Design review of a minibinder against phosphoglycerate mutase

The surface this binder covers on its target, a phosphoglycerate mutase from Gammaproteobacteria, is mostly helical. It presents a cluster of aromatic side chains bordered by polar and charged ones, with neighbouring loops and a strand completing the site. The binder is a 65-residue miniprotein that meets this surface with its strands and a connecting loop.

The target sequence, which may be one domain of the protein: MAEFNMPTTQVDILRHAECEGGSIFRGSTDVALSDDGWARLKRVTGALSGWDRIVTSPLTRCRSFADWLGHERDLPVTVDARFREMNFGDWEGRPIQEIWDNHFEAARAWYTDPGNHAPPNAEALTDIRARVGAAWENLVSAYTGQHVLLVCHGGVIRNLISHVLDLPLGATNRFGMPYGCRARIDVTHAPDGPSEHRMARLMGYNLDNAV

The starting binder: MIDVNEIKDEEIVFLLDKEGEVIAITAKQLKEIVKELGDPEKIEEFFERYKVYYLKNGKMVRVRA

In the starting complex, binder residues F14, L16, V22, Y53, L55 and M60 lie over the patch formed by target W100, F104 and Y111. Binder E21 forms salt bridges with target R15 and R158, and binder R62 pairs with target D101. Each mutant is made from the template, meaning the best design up to that point, and is compared with it. All structures and binding effects described here, however plausible, are computed rather than measured.

The predicted affinity conferred by L55→W is about equal to that of the template. In the binder's third strand, L55 rests against target F104. Tryptophan keeps that contact and extends to target E105 and R108, while binder Y53 loses its packing against target D101. The gain and the loss may offset each other, and the starting design remains the template.

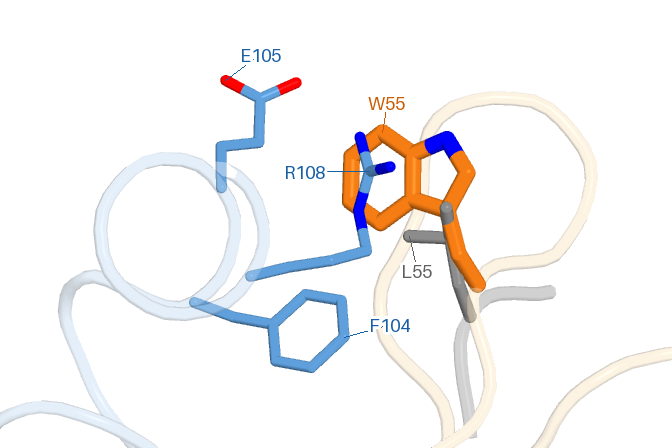
L55→W beside target F104, E105 and R108, with the old side chain in gray, the new one in orange and target residues in blue. Here and below, any dashes link polar atoms that lie close in one sampled model; some don't hold up in repeat predictions, and the text doesn't count them.

My read on F14→L is a probable loss in predicted affinity. F14, in the binder's first strand, nestles among target W100, F104, R108, Y111 and T112. With leucine there, the binder cannot be placed reliably on the target. Leucine is still hydrophobic, so the inference is that this pocket needs the size or flat face of an aromatic ring. F14 stays.

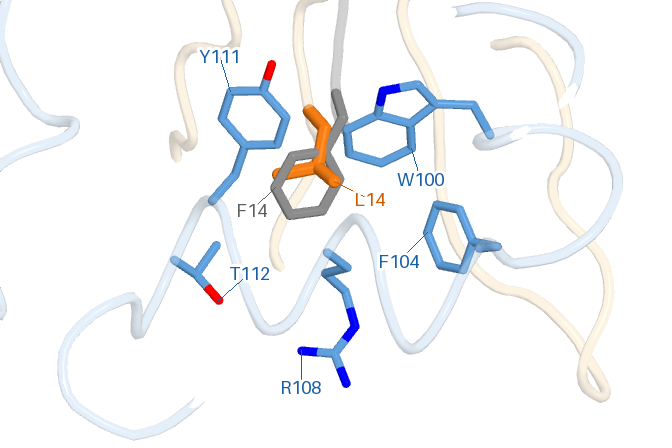
F14→L among target W100, F104, R108, Y111 and T112.

For M60→G, the call is no real difference in modelled binding. M60, in the binder's fourth strand, lies against target D101 and F104, whereas glycine only grazes F104. Since the whole side chain can go at little cost, its contacts probably contribute little. The template keeps methionine.

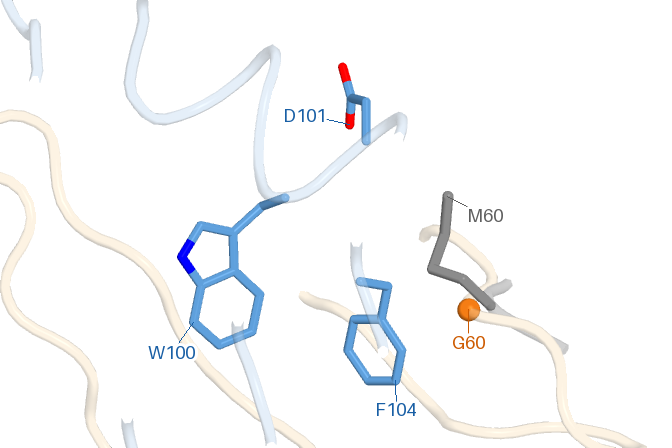
M60→G with target W100, D101 and F104.

The binder bearing I23→Q is predicted to outperform the template by a wide margin. This position in the binder's second strand makes only glancing contact with target Y111, both before and after, so the contacts do not explain the gain. A polar amide might suit the local surroundings better than a branched hydrocarbon, but that is conjecture. Q23 is carried forward in the new template.

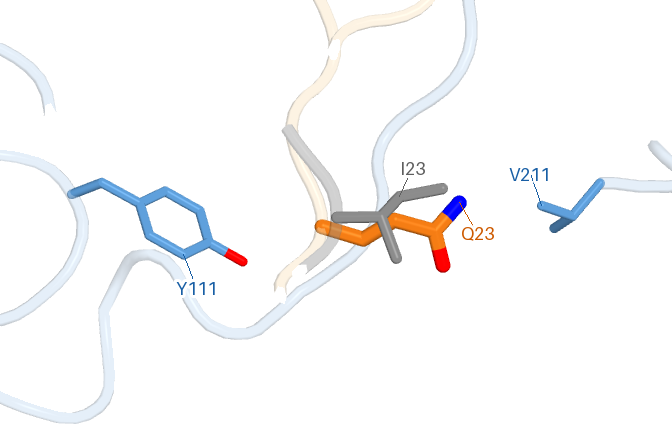
I23→Q shown with target Y111 and V211.

Assessed with Y53→H, the binder falls far below the template in predicted binding. Y53, in the binder's third strand, sits against target W100, D101 and F104 and forms a hydrogen bond to D101. Histidine retains that bond and the aromatic neighbours and adds a hydrogen bond to target Q97, but no longer packs against D101. Its smaller, more polar ring probably covers the patch less well, and the added bond does not appear to compensate. Tyrosine is retained.

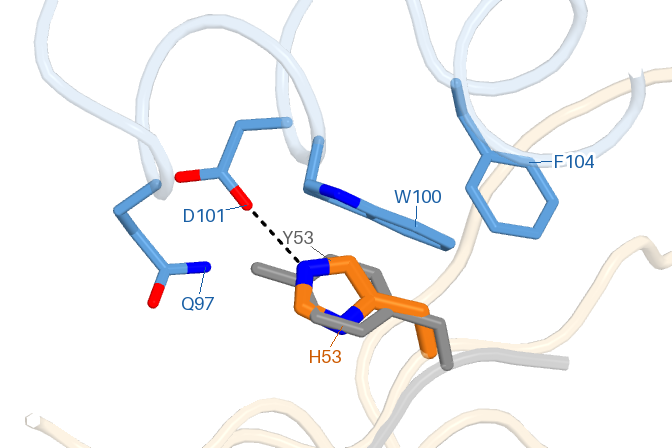
Y53→H with target Q97, W100, D101 and F104.

Following M60→R, the complex is expected to be less stable. Arginine keeps methionine's contacts with target D101 and F104 and adds a hydrogen bond to the backbone of D101. Because glycine is tolerated here, the loss more likely comes from something arginine introduces, perhaps the cost of drawing a charged group out of water beside F104. The template is unchanged.

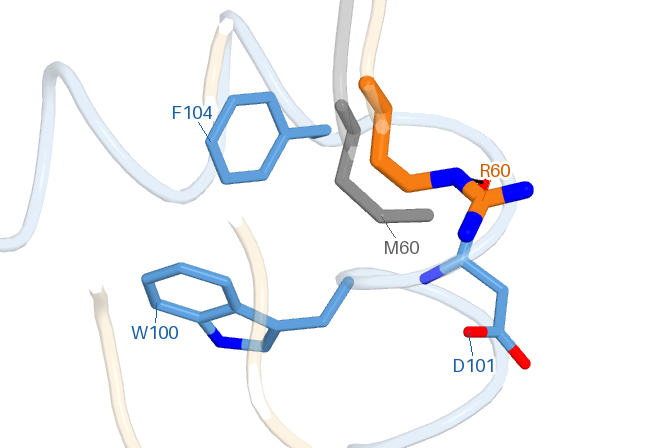
M60→R beside target W100, D101 and F104.

The computed affinity with K51→H roughly matches that of the template. K51, in the binder's third strand, leans on target Q97, and histidine preserves the contact while adding a hydrogen bond to it. Such a bond can be worth little when both partners could otherwise bond to water, which may be the case here. K51 stays.

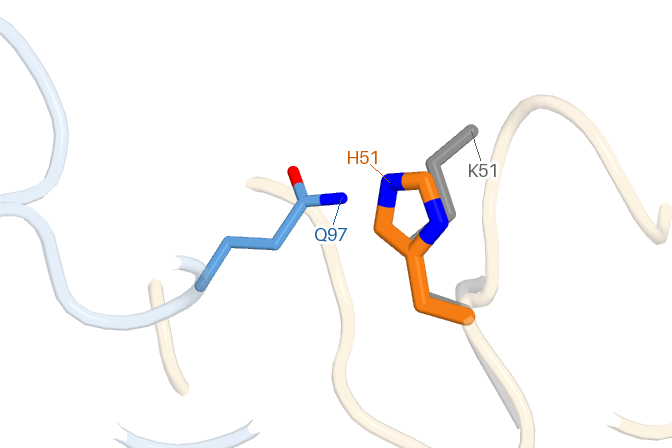
K51→H next to target Q97.

I read M60→K as a likely loss in modelled affinity. Like arginine, lysine preserves the fourth strand's contacts with target D101 and F104 and donates a hydrogen bond to the D101 backbone. Neither forms a salt bridge with that aspartate. The agreement suggests that a positive charge at binder position 60 gives up water without enough in return, and the replacement is dropped.

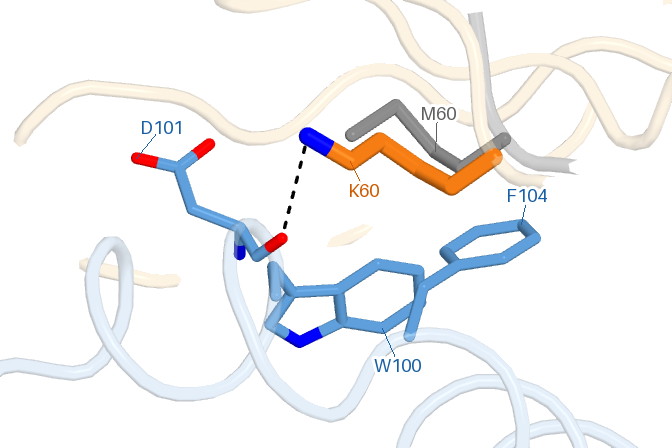
M60→K with target W100, D101 and F104.

On G20→N, the call is far worse predicted binding. G20 begins the binder's second strand and lightly brushes target S23 and I96. The asparagine mutant has no dependable modelled position on the target. Glycine may be needed because there is no room for a side chain, or because the backbone leaves the loop at angles other residues adopt less easily. The template keeps G20.

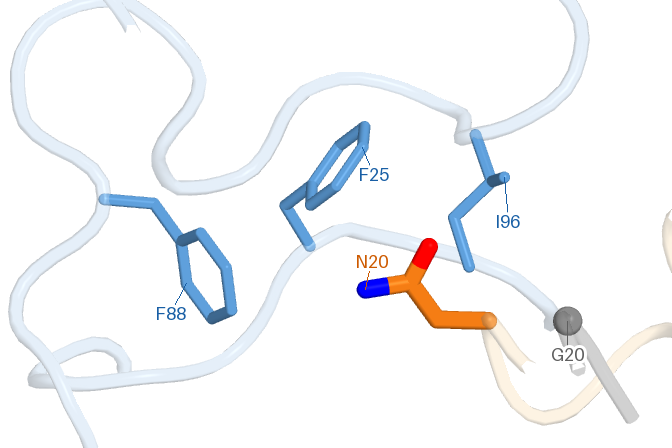
G20→N shown with target F25, F88 and I96.

The binder bearing Q23→W underperforms the template in the prediction. Despite its size, tryptophan only skims target Y111, as glutamine does. Elsewhere, binder Y53 and M60 both lose their packing against target D101, which hints at a small shift in how the binder sits. Glutamine is thus favored over both hydrophobic residues tried at this position, and it stays.

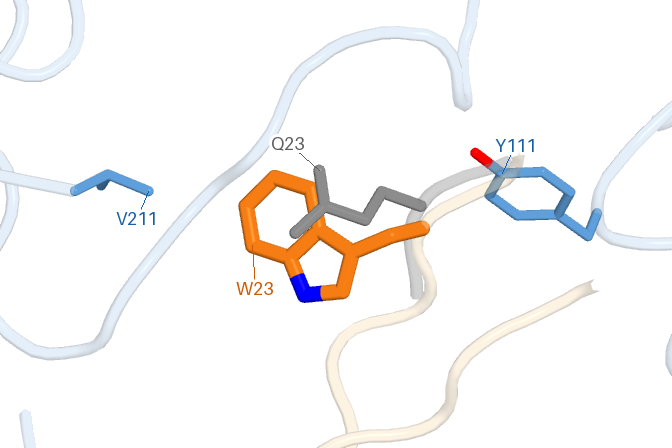
Q23→W with target Y111 and V211.

With E19→V assessed, the binder is expected to perform like the template. E19, in the loop between the binder's first two strands, sits near the like charge of target E18, but also touches target Y179 and forms a hydrogen bond to its backbone. Valine gives up all of these and makes a backbone hydrogen bond to target S23. Relief from repulsion plausibly balances the lost contacts, and E19 remains.

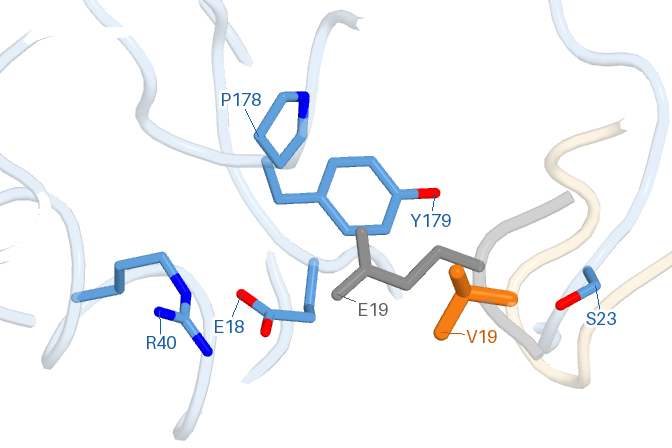
E19→V with target E18, S23, R40, P178 and Y179.

After F14→G, the modelled complex is far less stable. Glycine removes the ring that fills the space among target W100, F104, R108, Y111 and T112, and no trustworthy bound arrangement emerges. It may also loosen the binder's first strand. Taken with the leucine mutant, this points to F14 as an anchor, with the penalty growing as more of it is removed. Phenylalanine is kept.

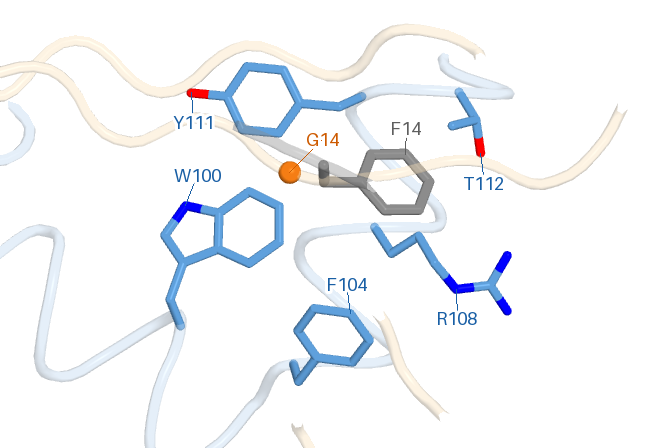
F14→G among target W100, F104, R108, Y111 and T112.

The predicted affinity conferred by M60→W trails far behind that of the template. Methionine fits alongside target D101 and F104, but with tryptophan the binder's placement becomes uncertain. A rigid double ring is probably too bulky for a space that accepts a flexible chain or no side chain at all. M60 stays in the template.

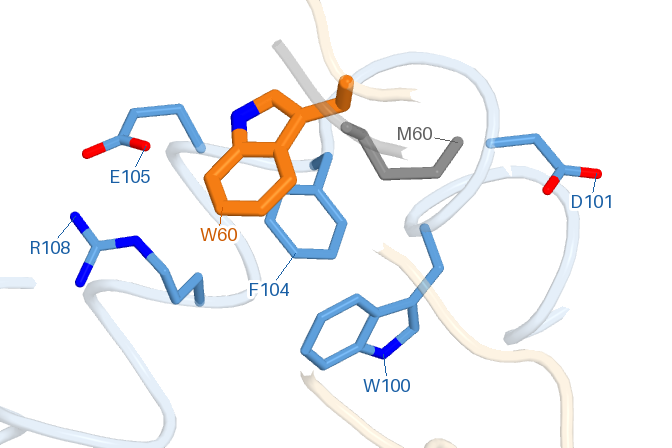
M60→W beside target W100, D101, F104, E105 and R108.

My read on L55→Y is that computed affinity probably falls. Where leucine touches only target F104, tyrosine also reaches target E105 and R108 and forms a hydrogen bond to E105. The contacts do not explain why this loses ground when tryptophan, with a similar reach, is neutral. Neither large aromatic turns its wider contact into a benefit, and the replacement is not kept.

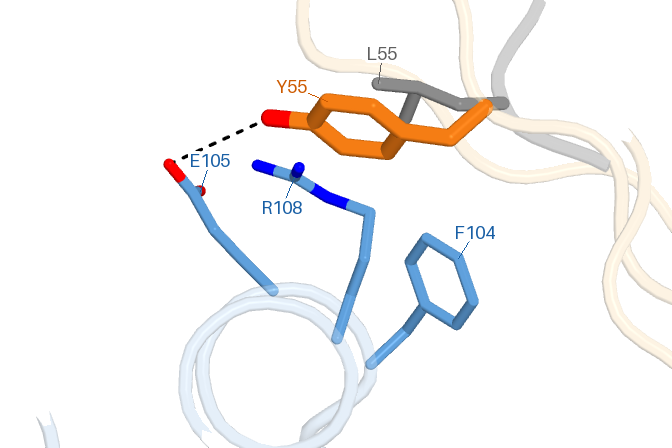
L55→Y with target F104, E105 and R108.

For V22→W, the predicted verdict is much worse. V22, in the binder's second strand, tucks against target W100 and Y111, and its backbone forms a hydrogen bond to Y111. The tryptophan mutant yields no reliable docked structure. With the strand held so close to the target, a large side chain would probably push the surfaces apart and disturb both the packing and the bond. Valine stays.

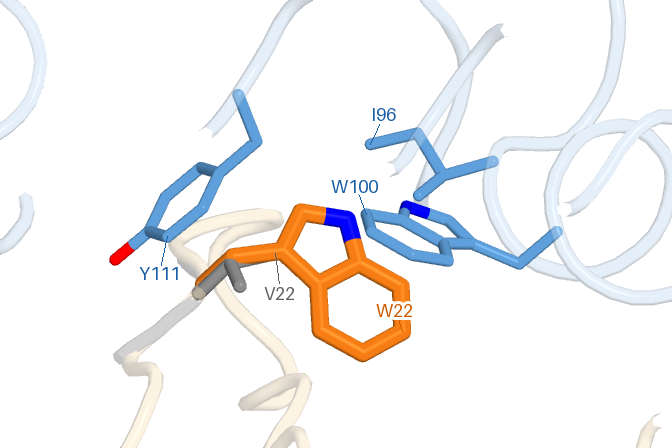
V22→W with target I96, W100 and Y111.

The binder bearing L55→S is predicted to outperform the template. Serine maintains the third strand's contact with target F104 and also touches target R108. A small hydroxyl side chain may suit this spot, where the aromatic patch meets charged residues, better than leucine or a large ring does. Size alone cannot be the rule, given the neutral result with tryptophan. S55 joins Q23 in the template.

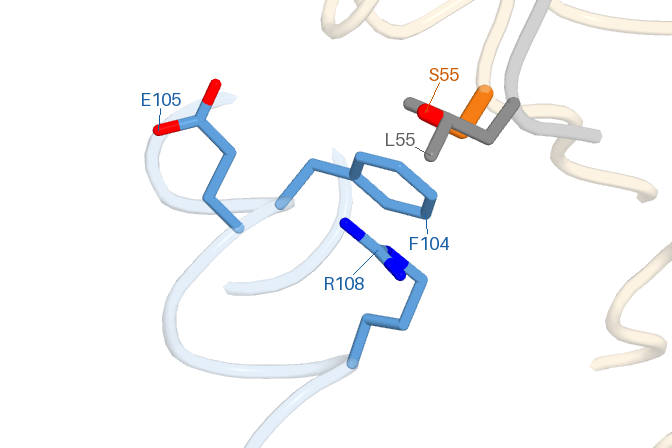
L55→S beside target F104, E105 and R108.

Assessed with R62→Y, the binder surpasses the template in modelled binding. R62, in the binder's fourth strand, forms a salt bridge with target D101. Tyrosine instead lies against D101 and donates a hydrogen bond to it, while binder K51 takes over the salt bridge. Farther away, binder L16 loses contact with target I96, and binder G20 loses a backbone hydrogen bond to target S23. The fuller engagement of D101 seems to outweigh those losses, and Y62 is carried forward.

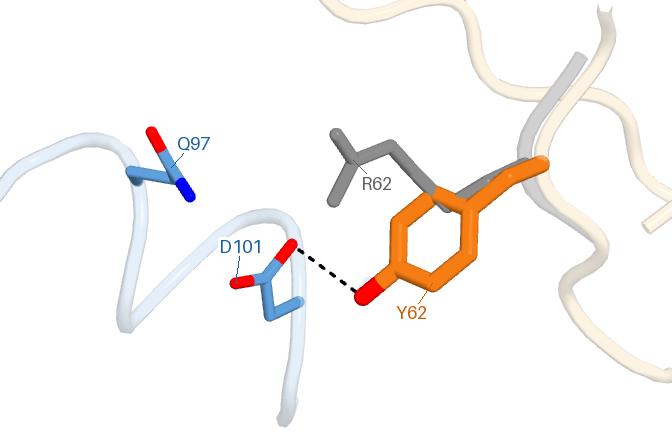
R62→Y with target Q97 and D101.

Following S55→L, the complex is computed to be less stable. In the current template, binder S55 touches target F104 and forms a hydrogen bond to target E105. Restoring leucine keeps the F104 contact but cannot supply the bond. This supports the inference that a small polar residue suits the position, and shows that the preference persists alongside Y62. Serine is retained.

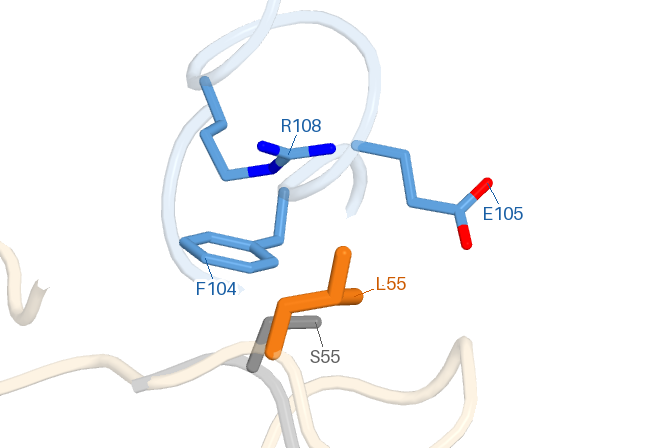
S55→L with target F104, E105 and R108.

The best design overall is I23→Q + L55→S + R62→Y. It is predicted to bind far better than the starting design, and its interface is modelled with confidence.

Its sequence: MIDVNEIKDEEIVFLLDKEGEVQAITAKQLKEIVKELGDPEKIEEFFERYKVYYSKNGKMVYVRA

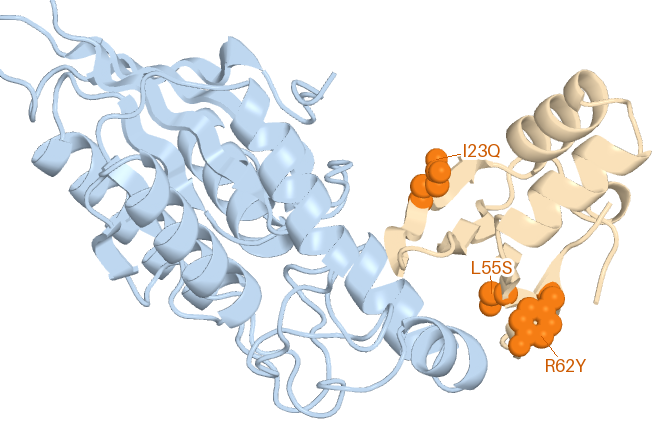
The whole final complex, with the target in pale blue, the binder in pale orange and the side chains from I23→Q + L55→S + R62→Y as orange spheres.

For this target, the predictions favor a binder that closely fits the aromatic patch of W100, F104 and Y111. On the binder, that means phenylalanine at 14, a compact hydrophobic residue such as valine at 22, and tyrosine at 53, with glycine kept at 20. In the final model, the backbones of binder V22 and A24 bond to target Y111, those of binder K18 and E19 bond to target S23, and binder E21 pairs with target R15 and R158, although no mutant tests that pairing.

Around this core, the predictions favor side chains that can form hydrogen bonds: binder Y62 with K51 at target D101, binder S55 beside target E105, and binder Q23, whose large benefit remains unexplained. Binder positions 19 and 51 tolerate the replacements tried, though 51 is tested only before it gains its salt bridge. The changes to avoid are a smaller residue at 14, histidine at 53, a side chain at 20, tryptophan at 22, 23 or 60, leucine or tyrosine at 55, and positive charge at 60. Extra contacts or hydrogen bonds alone are a poor guide to predicted affinity here, which appears to depend more on matching each side chain's size and polarity to its place.